Q: The target is a single-stranded DNA-binding protein from Actinomycetes, one of a family that coats exposed DNA strands, and the binder is a nanobody. Which surface of the target does the binder cover? These are the starting sequences, each numbered straight along its chain.
Target sequence: MSTSEHAAAPPSALGDNDDCNAIALRGRLSGEVEFREIPSGSTVAVWRLVVRRTTRDLNSSVTVDTIDCESFSKQVMRSAGRWSDGDRVEVEGALRRRFWQTPAGARSRYVVDVRAARKGAVRRET
Starting nanobody: QVQLQESGGGLVQPGGSLRLSCAASGFTSSIKSMRWYRQAPGEEREFVAFISFEVDLINYADSVKGRFTISRDNGKNTLYLQMNSLKPEDTAVYFCVAIIGMDDKSWGQGTQVTVSS

Predicted structure:
Amino acid sequence: MSTSEHAAAPPSALGDNDDCNAIALRGRLSGEVEFREIPSGSTVAVWRLVVRRTTRDLNSSVTVDTIDCESFSKQVMRSAGRWSDGDRVEVEGALRRRFWQTPAGARSRYVVDVRAARKGAVRRET
Amino acid sequence: QVQLQESGGGLVQPGGSLRLSCAASGFTSSIKSMRWYRQAPGEEREFVAFISFEVDLINYADSVKGRFTISRDNGKNTLYLQMNSLKPEDTAVYFCVAIIGMDDKSWGQGTQVTVSS
């Protein structure tokens, strides 16, 4: 008994591998959103999202993660222009590792490349 | 350091207009964007309008879109908020804010706008 794998469509189509890189976060904006022009002339929005941990790290007293976010999406940037420090924000995107050179050598950091974002419900205090 | 001075507030009838000004001084070249906020008594501060100095981006709160216009004067580091078709709900202290960085901002002292029949 043989399989029909040989009849499958060619794997050469863009985005037809099994790899997955999907990030969804909900947290609070820490500080203000910045809008920057990169050397290519494109605009990027950058911000920090604070996300509380549900389980403590065994070797750390840290209770939150501060996650670097960026977006090149015009729709996300339009939304982000309205956000204020402390707003609840939901984001969806992909994890990216960015590299750059400094006099002290190559540096890198992880950032969420946000493709969809929305402001959450208004903050409620009891 | 950046210092902000608002002006142009006052009392106006419903349907009237006001233009708020926010003059920036000090290290004004460090300003990346500016905002207007407003706060009514007993309420939380509310976003009104945003303009970036770094990119071509302007944003408004839905409640003021089409009625308010944010702009700035060329070469004078002055921000404006033109407020048309004013409603009693627009009554608040209006604050100008300069954004220098993610953790660095300066607030004006505010100017009172009162819309009353």
């Amino acid at each position: 008994m043989s399989t029909s794998e040989h009849a499958a469509a060619p794997p050469s189509a863009l985005g037809d591998n099994d790899d997955c890189n999907a990030i969804a976060l909900r947290g609070r904006l820490s500080g203000e959103v910045e809008f920057r022009e990169i050397p290519s002339g494109s605009t990027v929005a950058v911000w920090r999202l604070v996300v509380r941990r549900t389980t403590r790290d065994l070797n750390s007293s840290v209770t939150v993660d501060t996650i670097d976010c960026e977006s090149f999406s015009k729709q996300v940037m339009r939304s982000a222009g309205r956000w204020s420090d402390g707003d609840r924000v939901e984001v969806e995107g992909a994890l990216r590792r960015r590299f750059w050179q400094t006099p002290a050598g190559a540096r890198s950091r992880y950032v969420v490349d946000v493709r969809a974002a929305r402001k959450g419900a208004v903050r409620r205090e009891t | 350091q950046v210092q902000l001075q608002e002006s142009g507030g006052g009392l106006v009838q419903p349907g009237g207009s006001l233009r708020l000004s926010c003059a920036a001084s000090g290290f004004t070249s460090s300003i990346k964007s500016m905002r207007w906020y407003r706060q009514a008594p007993g309420e939380e501060r509310e976003f009104v309008a945003f303009i970036s100095f770094e990119v071509d981006l302007i944003n408004y709160a839905d409640s003021v879109k089409g009625r308010f216009t944010i702009s700035r004067d060329n070469g004078k580091n002055t921000l404006y908020l033109q407020m048309n078709s004013l409603k009693p709900e627009d009554t608040a202290v209006y604050f100008c804010v300069a954004i220098i960085g993610m953790d660095d901002k300066s607030w004006g002292q505010g100017t009172q706008v009162t819309v009353s029949s």

A: It covers a mixed patch. An acidic stretch of the target holds Glu32, Glu34 and Glu37, with greasy Phe35 among them. Beside it lie a basic helix with Arg78 and Arg82, the turn at Trp83 and Ser84, and a strand with Trp47 and Arg48. In the starting model, the binder's Arg35 (CDR1) forms a salt bridge with Glu32, Phe50 (CDR2) packs against Phe35 and Gly81, and Asp103 (CDR3) pairs with Arg48. All of this, the outcomes included, is computed by a structure prediction model, and no experiment has checked it.

Q: Start with Ser52 in CDR2, which has no steady contact with the target. Would the S52R variant be preferred over the parent sequence for engaging the target?

A: No, the parent sequence is predicted to bind much better, so Ser52 stays. With Arg52 the model no longer settles on a trustworthy placement, so there are no new contacts to read. A plausible reason is that a long, charged side chain suits the neighbourhood of Phe35 poorly.

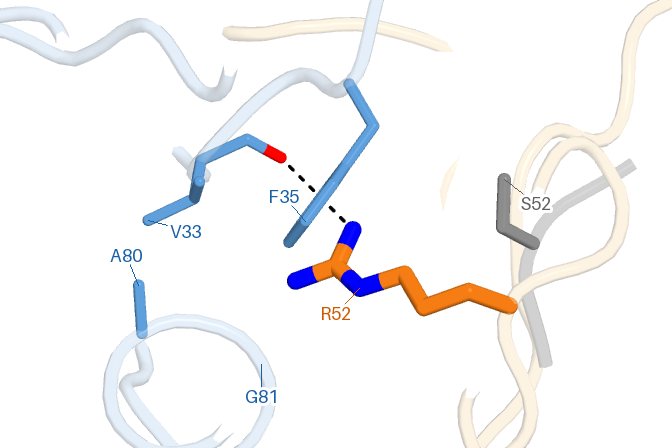
Close-up of S52R, with the old side chain in gray, the new one in orange and the target's Val33, Phe35, Ala80 and Gly81 in blue. These views use one predicted model apiece and draw its polar contacts as dashes; some don't hold up in repeat predictions, and the text doesn't count them.

Q: Now two replacements together in CDR3, I99A and G101S. Ile99 packs against the target's Glu32, while Gly101 only grazes Glu32 and Glu34. Would the pair make the binder better?

A: Probably not; it looks far worse in the predictions, and the parent sequence is kept. Neither Ala99 nor Ser101 is placed with any confidence. Alanine offers less surface to lay against Glu32, which may matter, but the two changes come together and the trial cannot say which one does the harm.

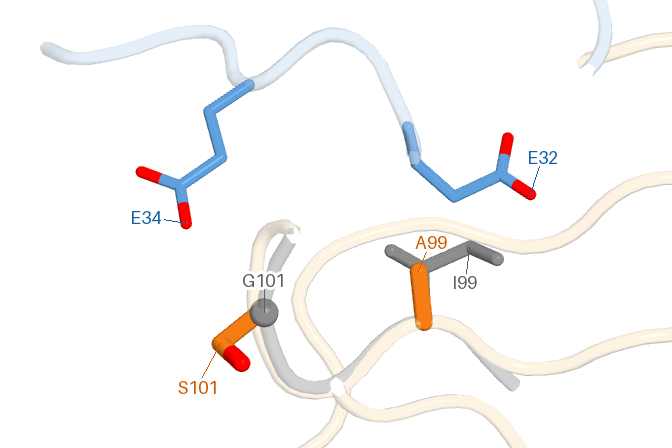
Close-up of I99A and G101S beside the target's Glu32 and Glu34.

Q: Take position 99 alone, then. How would you characterise the impact of I99Y on the bound state?

A: The bound state is predicted to be strongly destabilised, and Ile99 remains. The modelled complex loses its reliable pose, so the fate of the packing on Glu32 is unknown. The ring of tyrosine is much bulkier than isoleucine, and perhaps this spot has no room for it.

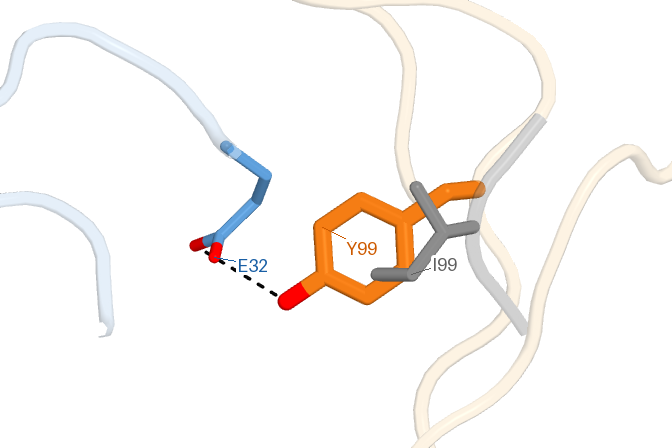
Close-up of I99Y beside the target's Glu32.

Q: Back to position 52, still Ser in the parent sequence. Would the S52I variant be preferred for engaging the target?

A: Yes, it is predicted to bind better, and Ile52 joins the parent sequence. Where Ser52 touches nothing steadily, Ile52 packs on the target's Phe35. Greasy against greasy is a likely reason, and it fits the poor showing of charged Arg52. The contacts around it also shift: Lys32 and Ser33 in CDR1 now reach Phe35, while Phe50, Val55 and Leu57 let go of it. Arg35 gains a hydrogen bond to the backbone of Gly81.

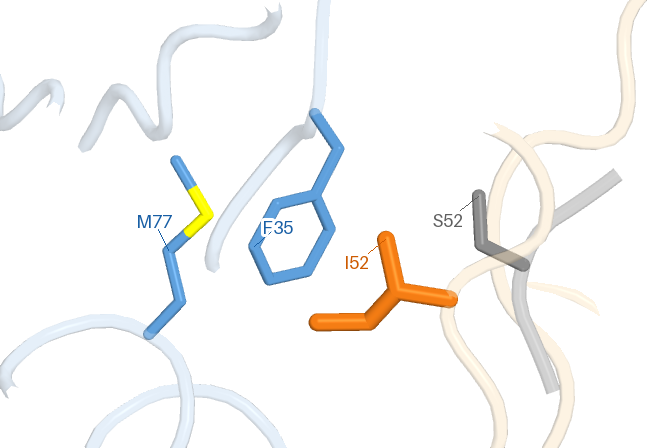
Close-up of S52I beside the target's Phe35 and Met77.

Q: With Ile52 in place, return to Ile99, which sits against an acidic residue, Glu32. Would I99K make the binder better?

A: Probably not; it looks far worse by prediction, and Ile99 stays. Lysine's positive charge might be expected to welcome Glu32, yet the model finds no dependable pose. Any attraction between the charges apparently fails to make up for losing isoleucine's greasy surface, though without a pose the contacts cannot confirm that.

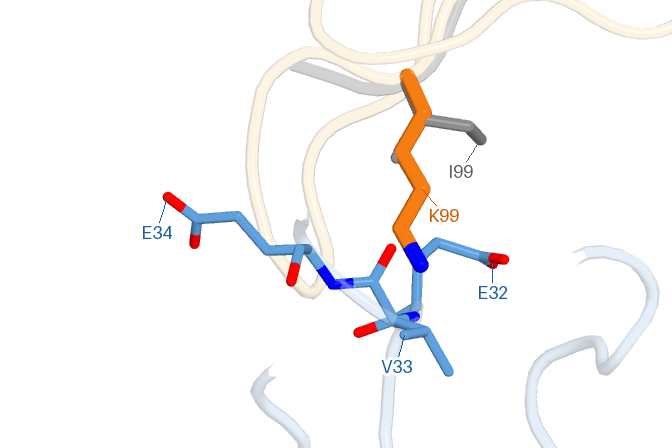
Close-up of I99K, laid onto the earlier design's pose, beside the target's Glu32, Val33 and Glu34.

Q: Next, two replacements at once: R35K in CDR1 and L57W in CDR2. Arg35 bridges to Glu32, packs on Arg82 and hydrogen-bonds to Ser84 and to the backbone of Gly81 and Trp83. Leu57 packs on Met77 and Arg78. How would you characterise the impact on the bound state?

A: The bound state is predicted to be destabilised, so neither replacement is carried forward. Lys35 keeps its charge and the hydrogen bonds to the backbone of Gly81 and Trp83, but loses the contacts with Glu32, Arg82 and Ser84. Trp57 keeps Leu57's partners and adds Lys74. Lysine has fewer hydrogen-bonding groups than arginine, which may explain the thinner set of contacts, but the trial does not separate the two changes.

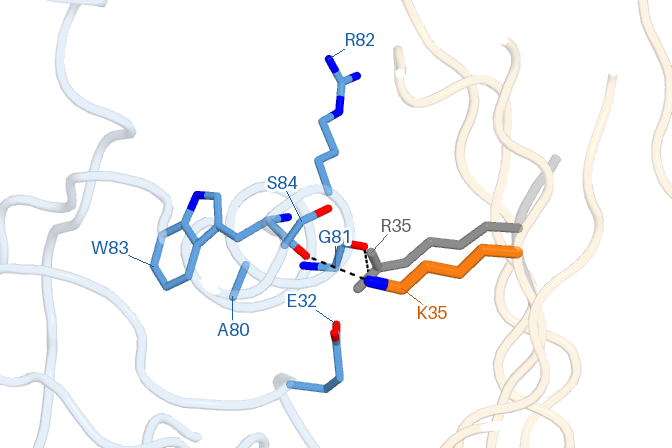
Close-up of R35K beside the target's Glu32, Ala80, Gly81, Arg82, Trp83 and Ser84.

Q: Phe50 in CDR2 now packs on the target's Arg78, Gly81 and Arg82. Would the F50Q variant be preferred over the parent sequence?

A: No, the parent sequence is predicted to bind far better, and Phe50 stays. Gln50 leaves the model without a believable pose. Glutamine is polar and has no ring, so it probably cannot replace the broad greasy face that Phe50 lays over this part of the helix.

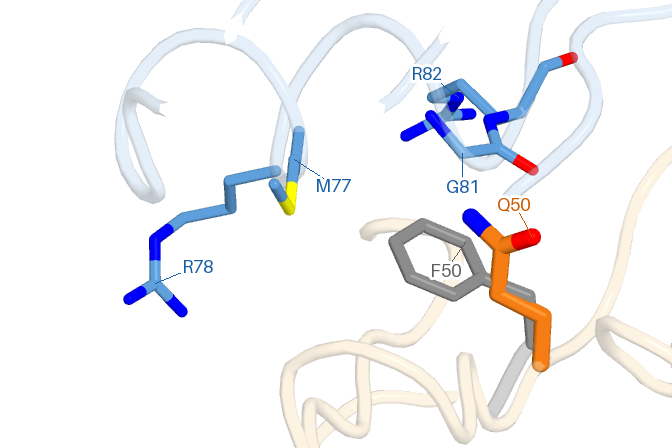
Close-up of F50Q, laid onto the earlier design's pose, beside the target's Met77, Arg78, Gly81 and Arg82.

Q: What about a ring that is more polar? F50H comes together with I100L in CDR3, where Ile100 only brushes Glu34. Would the two make the binder better?

A: Probably not; the pair looks far worse in the predictions, and both residues revert. Neither new side chain is confidently placed. Histidine keeps an aromatic ring but is smaller and more polar than phenylalanine, which may be the trouble, though I100L cannot be cleared of blame.

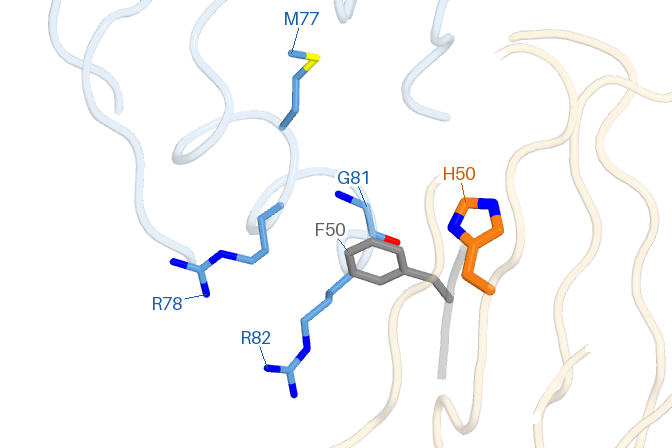
Close-up of F50H beside the target's Met77, Arg78, Gly81 and Arg82.

Q: Asn59, at the end of CDR2, packs on the target's Arg78, with Arg82 nearby. How would you characterise the impact of N59D on the bound state?

A: The bound state is predicted to be stabilised, and Asp59 enters the parent sequence. It still packs on Arg78 and adds a salt bridge with Arg82. A negative charge facing a basic helix is the likely benefit. Next to it, the backbone of Ile58 also picks up a hydrogen bond to Arg78.

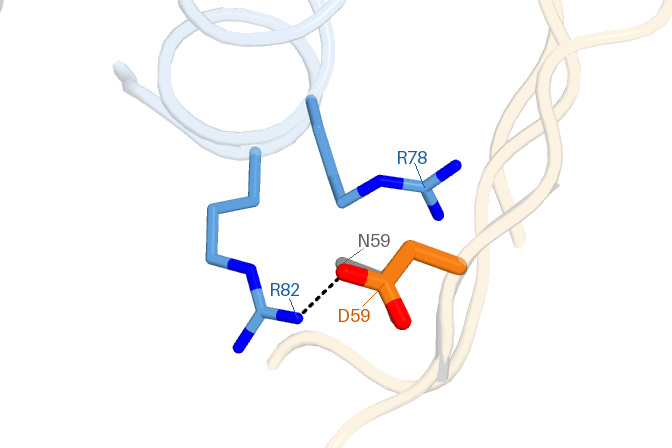
Close-up of N59D beside the target's Arg78 and Arg82.

Q: Two more together: I58T in CDR2 and I100Y in CDR3. Would this variant be preferred over the parent sequence, which now holds Ile52 and Asp59?

A: Yes, it is predicted to bind better, and both replacements are kept. The contacts do not show why. Thr58 makes the same backbone hydrogen bond to Arg78 as Ile58, and Tyr100 has no steady contact with the target, where Ile100 only grazed Glu34. The gain belongs to the pair, and its source stays open.

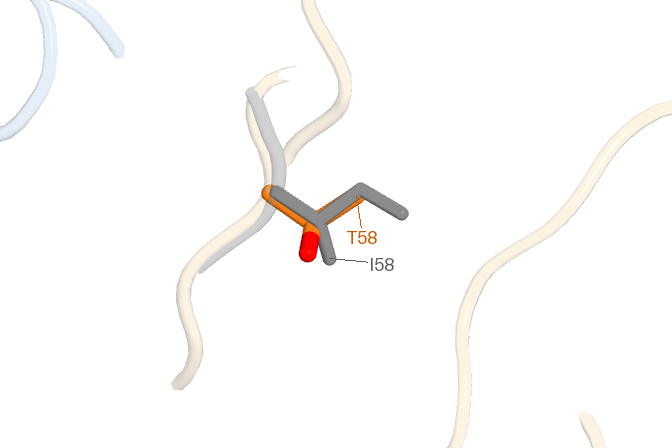
Close-up of I58T, with no target residue close enough to be drawn.

Q: Glu54 in CDR2 sits near the target's Glu37, negative facing negative. Would E54D make the binder better?

A: Probably not; it looks unchanged in the predictions, and Glu54 stays. Aspartate is shorter but carries the same charge, so the uneasy closeness to Glu37 persists, which fits the flat result.

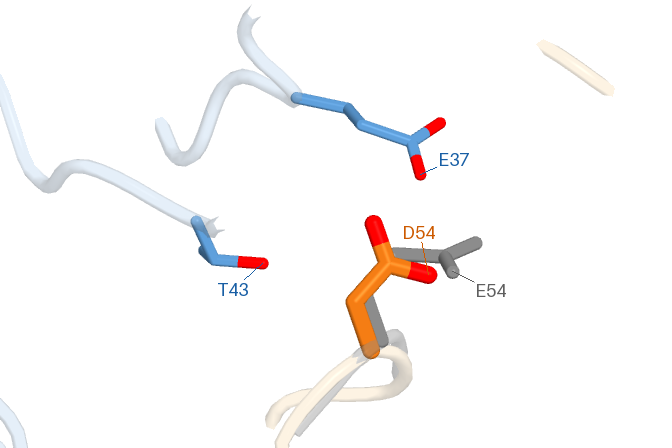
Close-up of E54D beside the target's Glu37 and Thr43.

Q: Phe50 again, this time with a small greasy side chain. How would you characterise the impact of F50V on the bound state?

A: The bound state is predicted to be strongly destabilised, and Phe50 is retained. Val50 only skims Gly81 and loses Arg78 and Arg82. Elsewhere Asp62 gains a salt bridge with Arg82, but Lys32 and Ser33 lose Phe35, and Arg35 no longer packs on Arg82. Valine is greasy yet much smaller than phenylalanine, so size seems to matter here as well as greasiness.

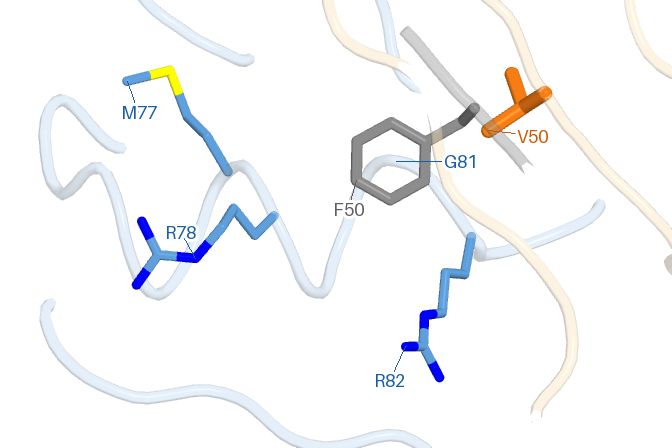
Close-up of F50V beside the target's Met77, Arg78, Gly81 and Arg82.

Q: Arg35 in the current parent sequence packs on Arg82 and hydrogen-bonds to Ser84 and to the backbone of Gly81 and Trp83. Would the R35P variant be preferred?

A: No, the parent sequence is predicted to bind far better, so Arg35 stays. Pro35 makes no steady contact with the target. Its side chain can neither carry a charge nor form hydrogen bonds, so everything Arg35 supplied is gone, and this time no second replacement clouds the result.

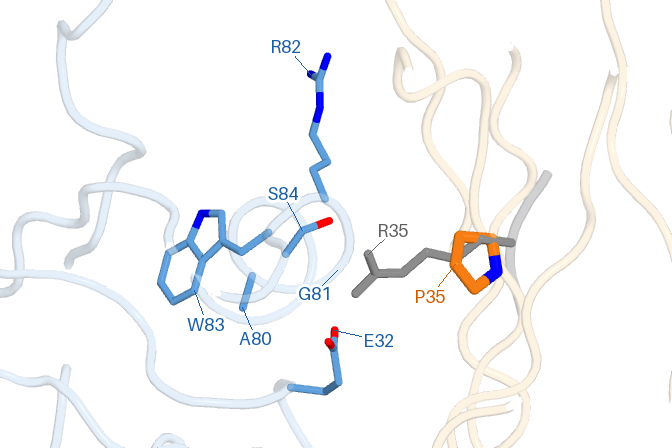
Close-up of R35P beside the target's Glu32, Ala80, Gly81, Arg82, Trp83 and Ser84.

Q: And R35A combined with D103G, where Asp103 in CDR3 forms the salt bridge with the target's Arg48? Would that make the binder better?

A: Probably not; it looks far worse by prediction, and both original residues remain. The model gives no reliable pose. Alanine and glycine bring neither charge nor hydrogen-bonding side chains, so two polar anchors are probably lost at once, but their shares cannot be told apart.

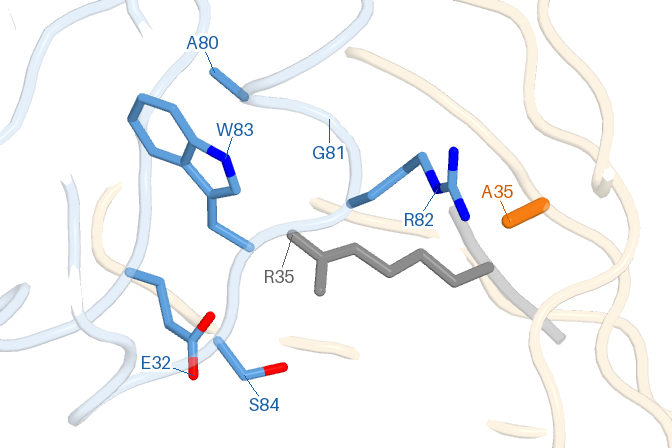
Close-up of R35A beside the target's Glu32, Ala80, Gly81, Arg82, Trp83 and Ser84.

Q: Ser33 in CDR1 packs on the target's Phe35. How would you characterise the impact of S33Q on the bound state?

A: The bound state is predicted to be essentially unaltered, and Ser33 stays. Gln33 still packs on Phe35 and adds a hydrogen bond to the backbone of Gly81, while Glu54 now packs on Glu37. The extra contacts bring no predicted gain, and the model does not show why.

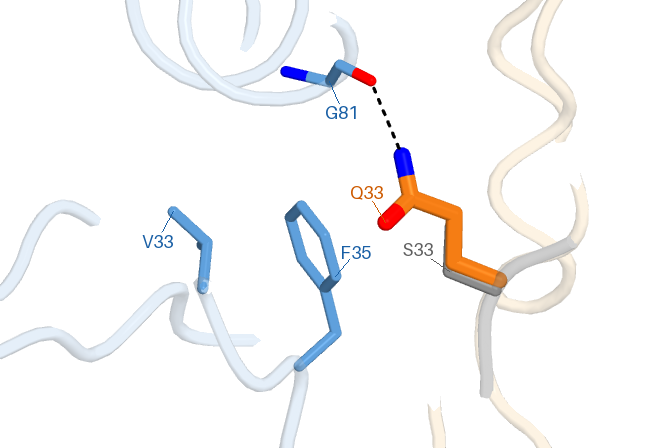
Close-up of S33Q beside the target's Val33, Phe35 and Gly81.

Q: Which sequence stands as the best, and how does it compare with the start?

A: It is the parent sequence carrying S52I, I58T, N59D and I100Y, and it is predicted to bind far better than the starting nanobody.
Best design: QVQLQESGGGLVQPGGSLRLSCAASGFTSSIKSMRWYRQAPGEEREFVAFIIFEVDLTDYADSVKGRFTISRDNGKNTLYLQMNSLKPEDTAVYFCVAIYGMDDKSWGQGTQVTVSS

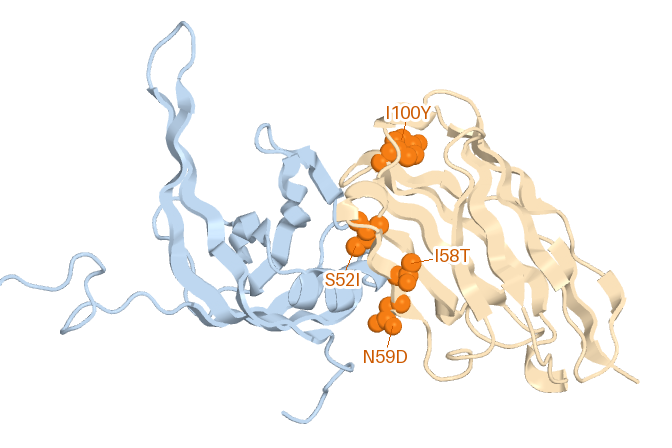
The whole final complex, with the target in pale blue, the binder in pale orange and the side chains that differ from the start as orange spheres.

Q: What, then, does this target want from a binder?

A: The predictions favor a large, greasy aromatic at position 50, over Arg78, Gly81 and Arg82; glutamine and valine each fail there alone, and histidine fails alongside another change. They favor arginine at 35, where proline alone is ruinous and lysine and alanine do poorly in company. At 52 they favor a greasy side chain against Phe35 and disfavor a charged one. At 99 they favor isoleucine by Glu32: tyrosine and lysine each fail alone, and alanine fails in a pair.

Near the basic helix, a negative charge at 59 is favored, though the final model shows Asp59 packing on Arg78 and no longer lists the bridge to Arg82. Asp103 opposite Arg48 looks worth keeping, but it is never tested alone. Thr58 and Tyr100 are favored only as a pair. Positions 33 and 54 tolerate the one change tried at each. What to avoid, on these predictions, is shrinking or polarising Phe50, stripping Arg35 of its hydrogen bonds, or putting a charge at 52 or 99.